The target is a plasmid stabilization protein from Pseudomonadota.

Target sequence: MELIFARLAQAEIDEARRYYERQQRGLGDEFLREASLSAKRIREQPLAWQVEIEPVRRFLFNRFPYKMLYAIREERIVVLAVAHQHRDPEYWVDRIVA

Starting nanobody, numbered sequentially along the chain: EVQLVESGGGLVQPGGSLRLSCTTSTSLSSLTYTGWYRQAPGKQRELVASIFRKGVLIYADSMKGRFTISRDNARNTVFLEMNNLTTEDTAVYYCNAIRWSDGGQKSSYWGQGTQVTVSS

Folding the sequences together gives this model.
Amino acid sequence: MELIFARLAQAEIDEARRYYERQQRGLGDEFLREASLSAKRIREQPLAWQVEIEPVRRFLFNRFPYKMLYAIREERIVVLAVAHQHRDPEYWVDRIVA
Amino acid sequence: EVQLVESGGGLVQPGGSLRLSCTTSTSLSSLTYTGWYRQAPGKQRELVASIFRKGVLIYADSMKGRFTISRDNARNTVFLEMNNLTTEDTAVYYCNAIRWSDGGQKSSYWGQGTQVTVSS
Repeated sequence: MELIFARLAQAEIDEARRYYERQQRGLGDEFLREASLSAKRIREQPLAWQVEIEPVRRFLFNRFPYKMLYAIREERIVVLAVAHQHRDPEYWVDRIVA
Repeated sequence: EVQLVESGGGLVQPGGSLRLSCTTSTSLSSLTYTGWYRQAPGKQRELVASIFRKGVLIYADSMKGRFTISRDNARNTVFLEMNNLTTEDTAVYYCNAIRWSDGGQKSSYWGQGTQVTVSS
């Protein structure tokens, strides 16, 4: 099953990468590696991860306080957001129908 | 604690219509999400339709224009209008609501359900 990143989710990855690289050299690359691994695990087993709010599921990052939020739409996996774990879902719910 | 009370279920013939209501004990604006699920005997509970506080609507693909979710914020009530019912729609229908706290903690609330039976 194909996995794609919505434009806003890609922007969130890029912003987080830049933030962590400013904190410590190489840390942004580690964030990117964890994002890539998370996407791979979602693609391999898209129904294995916990439901955040139907139809959106979440994958929690291990080393960073982030989560990858995705839904399965029209036989594709769409990553809707890459968000800090404690953020209120209201900022991304519009993305479900976009 | 949020309490949800469903009503409007019953027996209806194929092709008929029903309107379900869910009244919440709190303002709908305090809830991130309100929605309808159903569970037929021997099946997993499945999403039927939902409405987010911001007005975003989600419908399960299988409902394909037959069902309409709506709300009346003044009466703290969410509705499910079901048309062209078939025996496949026979299930217990549950109201669900979610409140998201400032700390990112999700609280989920369920009604006791209302039976919908579609039978000739």

All structures here were computed, and each change in binding reflects how a prediction rated that variant's interface, not a measurement.

## Position 103 in CDR3

The first variant, G103→N, was predicted to be neutral, so the starting design remained the current lead. The glycine had only grazed target H86, and the asparagine formed a hydrogen bond to it through its own backbone. That extra bond brought no evident benefit.

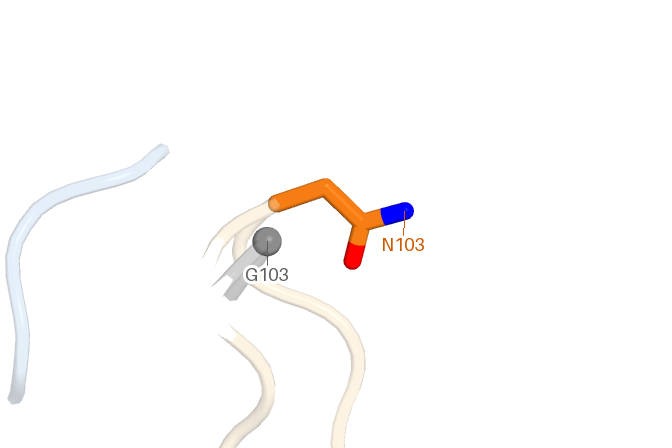
G103→N, with no target residue close enough to be drawn; in all close-ups the old side chain is gray, the new one orange and target residues blue. Dashes in these pictures mark polar contacts in a single prediction; some don't hold up in repeat predictions, and the text doesn't count them.

## Proline in CDR1

Y33→P had a large positive predicted effect and became the current lead. Both tyrosine and proline rested against target I53, but their surroundings differed. Binder T32 now lay against target E90 and hydrogen-bonded to it, while binder R53 traded its salt bridge with E90 for a backbone hydrogen bond. Proline is compact and restricts the backbone, so it may have settled CDR1 into a shape that brought T32 to the target.

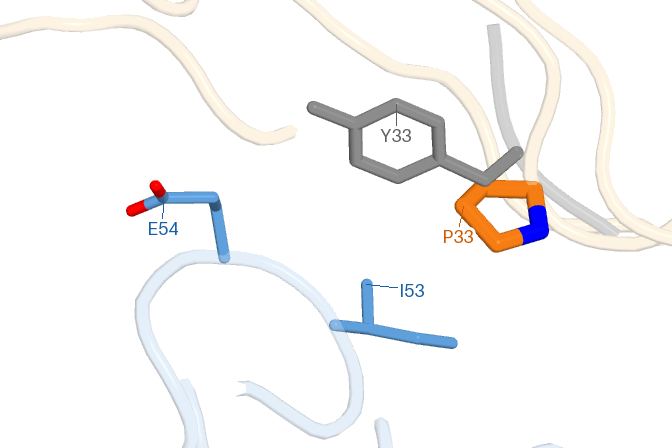
Y33→P beside target I53 and E54.

## Edits across CDR1 and CDR3

S30→G/P33→Y/D102→G/S108→N ranked lower than the current lead. Binder positions 30 and 108 had no lasting contacts before or after, and position 102 lost only a faint touch on target H86. With tyrosine back at 33, binder T32 let go of target E90, and binder R53 returned to its salt bridge. This mirror image of the previous variant suggests that removing the proline mattered, though the other edits may have contributed.

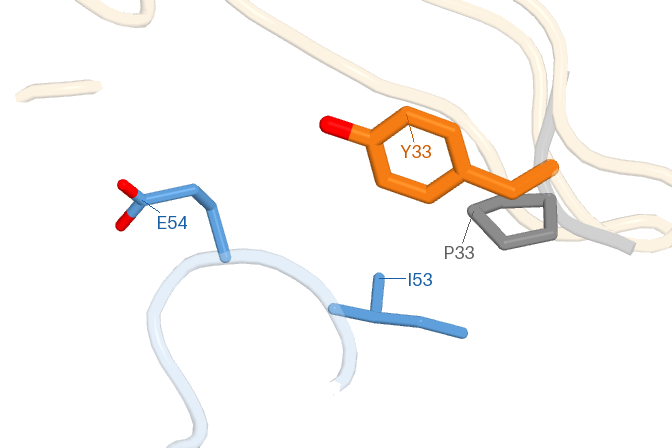
P33→Y beside target I53 and E54.

## Asparagine at 106

With K106→N, the nanobody was expected to be a much weaker binder. This CDR3 lysine had hydrogen-bonded to the backbone of target V51 and E52. Asparagine made no persistent contact, and the pose shifted. Lysine's long, amine-tipped side chain suits backbone carbonyls, and asparagine was probably too short to reach this target loop.

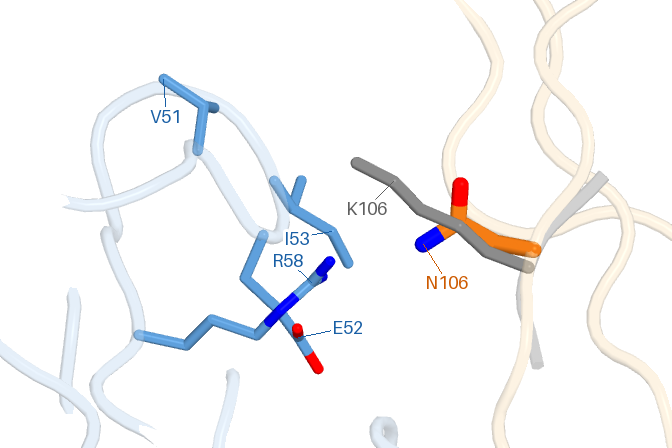
K106→N with target V51, E52, I53 and R58.

## Reworking CDR3

D102→N/G103→S/G104→Q/K106→W was predicted to be deleterious. Binder S103 gained hydrogen bonds with target K67 and Q85, and binder Q104 gained one with target R58. The tryptophan lay across target Q50, E52 and R58, but lacked the lysine's bonds to the V51 and E52 backbone. Binder R53 also lost a salt bridge to target D88. The new contacts apparently did not make up for these losses, although no single edit can be blamed.

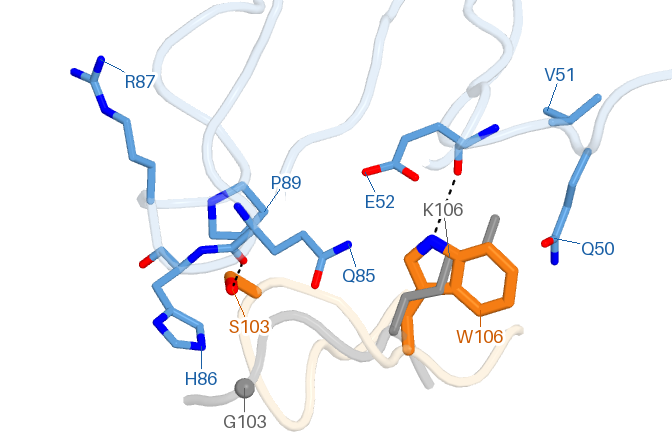
K106→W and G103→S near target Q50, V51, E52, Q85 and H86.

## Leucine at 52

F52→L ranked far lower than the current lead. The CDR2 phenylalanine had nestled among target I53, P89 and V93, whereas leucine reached only E90 and V93. Binder K54 also came away from target V93, and binder I58 from target I96. Hydrophobicity alone seems insufficient here: the broad ring probably bridged the target's loop and helix in a way leucine could not.

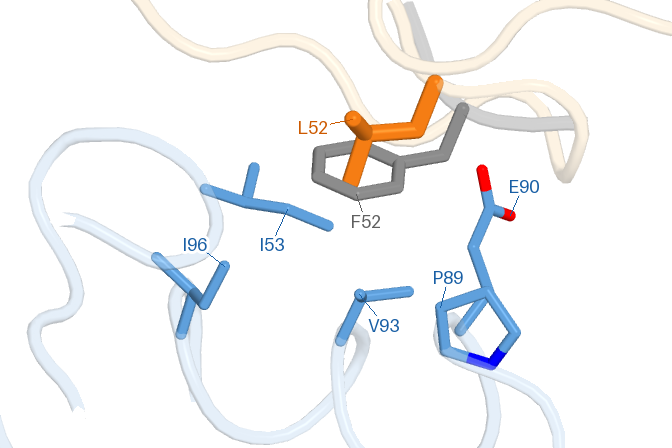
F52→L among target I53, P89, E90, V93 and I96.

## Side-chain sizes in CDR1 and CDR2

The predicted effect of T32→Y/P33→A/V56→I/I58→V was strongly negative. Binder Y32 touched more of the target than threonine had, but its hydrogen bond went to the P89 backbone instead of E90. Binder A33 hardly reached target I53, I56 added a contact with target D94, and V58 met target P55 instead of I96. Binder R53 and K54 both lost their backbone hydrogen bonds to E90, though R53 gained a salt bridge there. Together, the edits seem to have disturbed the bonding around E90.

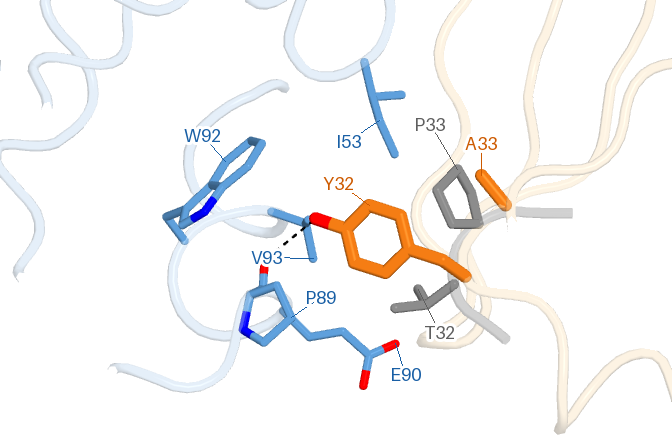
T32→Y and P33→A near target I53, P89, E90 and V93.

## Three edits in CDR2, one in CDR3

R53→H/L57→F/I58→V/G103→A was predicted to be a much weaker binder, and it docked differently. Binder R53 had engaged target D88 and E90, while the histidine hydrogen-bonded to target E54. Binder V58 lacked isoleucine's contact with target I96, and F57 and A103 only skimmed the surface. With the whole nanobody repositioned, these contacts say little about the individual edits.

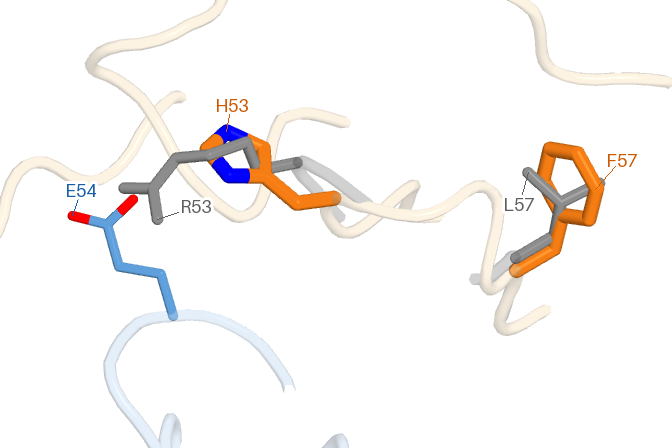
R53→H and L57→F with target E54, the old binder laid onto the new pose.

## Lysine at 53

R53→K was predicted to be neutral, leaving the current lead in place. Lysine kept the backbone hydrogen bond and side-chain contact with target E90 but dropped the salt bridge to target D88. That bridge therefore looked dispensable, perhaps because exposed ion pairs compete with water.

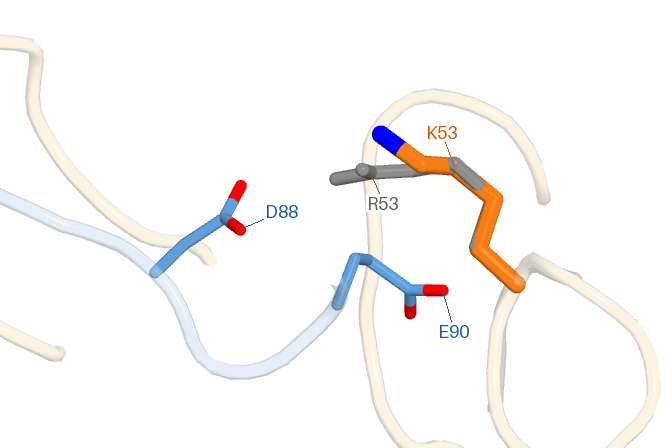
R53→K beside target D88 and E90.

## Charges in CDR2 and CDR3

R53→K/L57→K/D102→G/G103→N ranked higher and became the current lead, with all four edits carried forward. Binder K53 held target E90 as it had on its own. Position 57 still only brushed target V97, and positions 102 and 103 stayed at the fringe near target Q85 and H86. Binder I98 gained a contact with target I53.

These small changes do not clearly explain the gain. Adding a lysine and removing an aspartate made the binder more positive, which may suit this acidic target surface, but neither edit was tested alone.

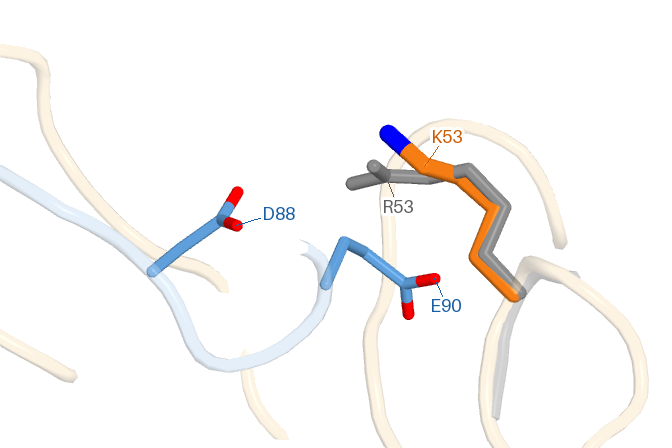
R53→K, one of the four edits, beside target D88 and E90.

## Histidine at 100

W100→H was predicted to be strongly deleterious. The CDR3 tryptophan had spanned target E52, I53, D88 and P89, and histidine retained only P89. Binder T32 and F52 both lost touch with P89, with F52 picking up target E90 and I96, and binder I98 left target I53. The large indole probably both covered this patch and kept its neighbors in position.

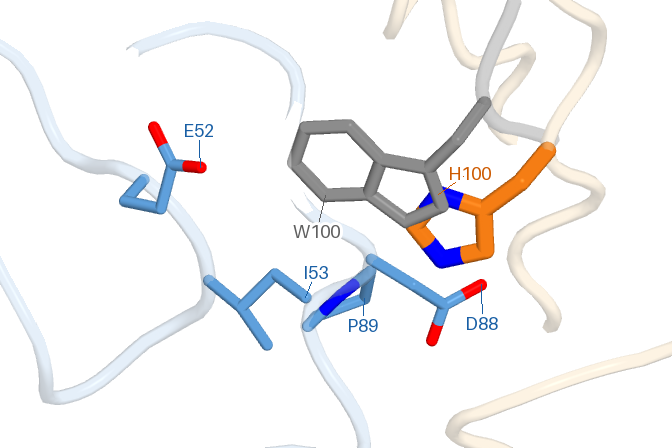
W100→H with target E52, I53, D88 and P89.

## Tyrosine at 32

On its own, T32→Y ranked far below the current lead. Tyrosine still lay against target P89 and E90, but threonine's hydrogen bond to E90 was gone. Binder F52 slipped from P89 toward E90, and binder I98 lost target I53. The site appears to suit a small side chain with its hydroxyl close to the backbone, where it can bond to the glutamate without crowding.

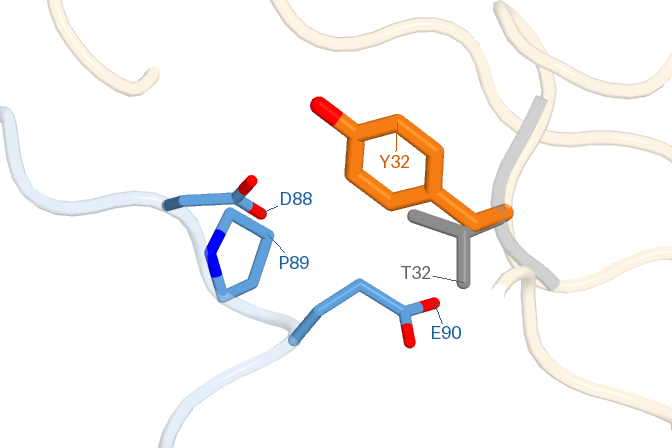
T32→Y beside target D88, P89 and E90.

## Positions 52, 100, 102 and 103

F52→E/W100→Y/G102→R/N103→Q had a large negative predicted effect. The complex could not be modelled reliably, so there were no new contacts to interpret. Binder F52 and W100 had both covered target I53 and P89. Putting a negative charge on that nonpolar patch while shrinking the other ring is a plausible cause, though unproven.

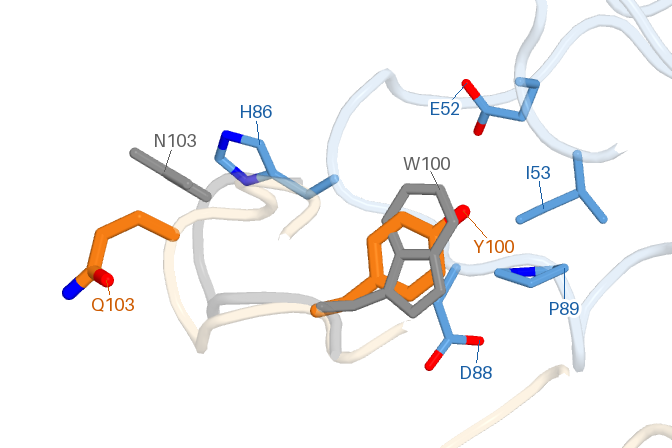
W100→Y and N103→Q near target E52, I53, H86, D88 and P89, the variant laid onto the earlier design's pose.

## Edits in all three loops

T32→N/P33→A/K53→R/N103→R was expected to bind much more weakly. Binder N32 lacked threonine's hydrogen bond to target E90, and both it and A33 made only glancing contact. Binder R53 formed salt bridges to target D88 and E90 but lost the backbone hydrogen bond, while R103 leaned on target H86. Since arginine and lysine had been interchangeable at 53, the loosened CDR1 is a likelier explanation.

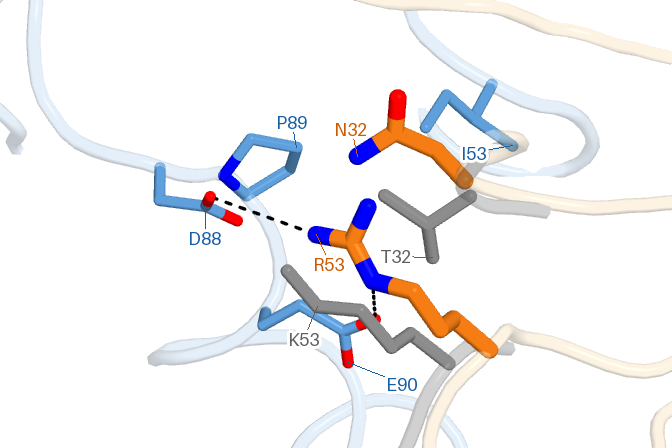
T32→N and K53→R near target I53, D88, P89 and E90.

## Tyrosines at 53 and 100

K53→Y/W100→Y/G102→S/G104→T also ranked far lower. Binder Y53 kept the backbone hydrogen bond to target E90 but not the side-chain contact. Y100 hydrogen-bonded to target E52 and gave up D88, S102 had no stable contact, and T104 reached target R58 and Q85. Binder T32 and F52 both lost target P89, as they had with histidine at 100, hinting that disruption there outweighed the new bonds.

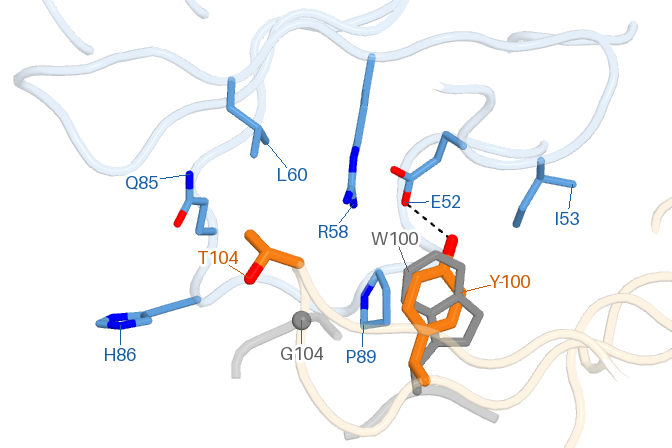
W100→Y and G104→T near target E52, I53, R58, Q85 and P89.

## Positions 54, 58, 102 and 104

K54→Y/I58→R/G102→Y/G104→Y was predicted to be highly deleterious, and no trustworthy docking emerged. Binder K54 had hydrogen-bonded with target E90, lain along V93 and formed a salt bridge with D94, which tyrosine cannot do. Arginine at binder position 58 put a charge where isoleucine had met target I96. Either could have hurt, as could the bulk replacing two flexible glycines.

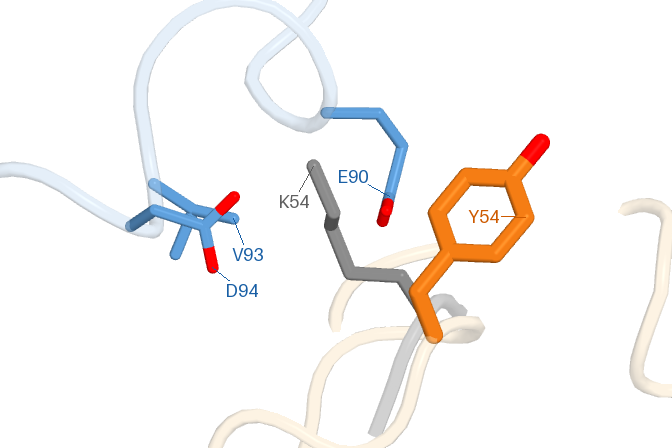
K54→Y with target E90, V93 and D94, the variant laid onto the earlier design's pose.

## Paired arginines in CDR2

The predicted effect of K53→R/K54→R/W100→Y/N103→G was negative. Binder R53 regained the salt bridge to target D88. R54 bridged to both target E90 and D94, but lacked lysine's nonpolar contact with V93. Binder Y100 hydrogen-bonded to target E52 instead of lying against it, G103 stayed peripheral, and binder I98 lost target I53. Extra salt bridges did not lift this combination, possibly because nonpolar contact was lost.

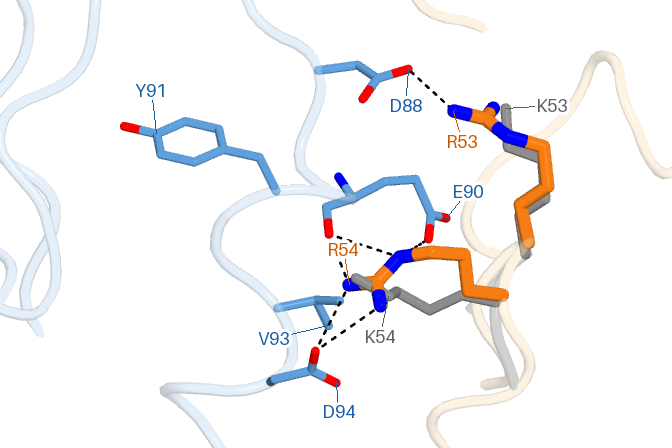
K54→R and K53→R along target D88, E90, V93 and D94.

## Positions 33, 52, 53 and 106

P33→Y/F52→V/K53→Y/K106→N was expected to be a far weaker binder, with no dependable pose. The original residues had contacted target I53, P89, E90, V93 and the V51–E52 backbone. Single edits had already favored proline over tyrosine at 33, lysine over asparagine at 106, and phenylalanine over a smaller side chain at 52, so several losses probably combined.

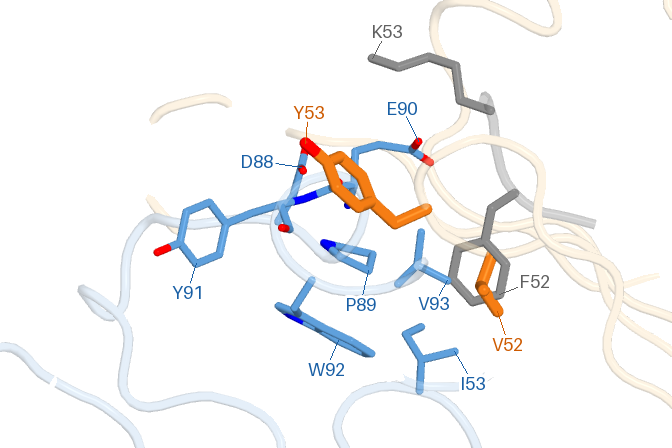
F52→V and K53→Y near target I53, P89, E90 and V93, the variant laid onto the earlier design's pose.

## What this target wants

The best design overall carried Y33→P/R53→K/L57→K/D102→G/G103→N. It ranked far higher than the starting nanobody, and its interface was predicted with confidence.

Final sequence: EVQLVESGGGLVQPGGSLRLSCTTSTSLSSLTPTGWYRQAPGKQRELVASIFKKGVKIYADSMKGRFTISRDNARNTVFLEMNNLTTEDTAVYYCNAIRWSGNGQKSSYWGQGTQVTVSS

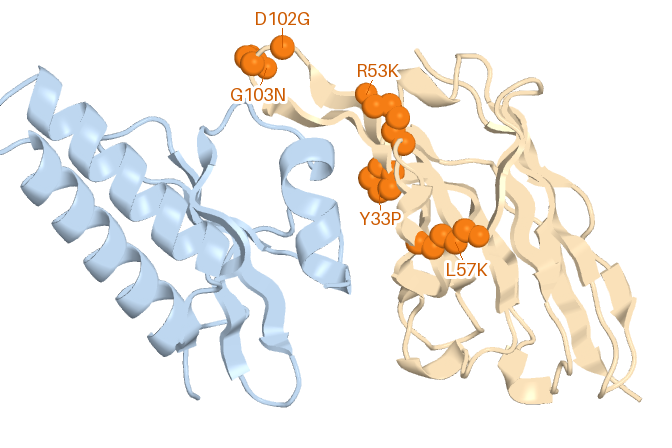
The final complex, with the target in pale blue, the binder in pale orange and side chains that differ from the start as orange spheres.

The predictions favor broad aromatic cover for the nonpolar patch at target I53, P89 and V93, supplied by binder F52 and W100. Around them, binder I98 meets target I53, binder V56 meets target V93 and V97, and binder I58 meets target I96. Hydrophobic side chains look suitable at these three positions, though none was edited alone.

Target E90 is the polar hub. The predictions favor a compact proline at binder position 33, beside a threonine at 32 that hydrogen-bonds to the glutamate. Lysine or arginine serves at binder 53, and the lysine at binder 54 links target E90, V93 and D94. On the target's loop, the V51–E52 backbone calls for a long hydrogen-bond donor such as binder K106. More positive charge at the rim may also help.

The predictions disfavor shrinking binder F52 or W100, placing tyrosine at 32 or 33, and shortening K106. Extra salt bridges, or new contacts from binder positions 102 to 104, never made up for disturbing those central residues.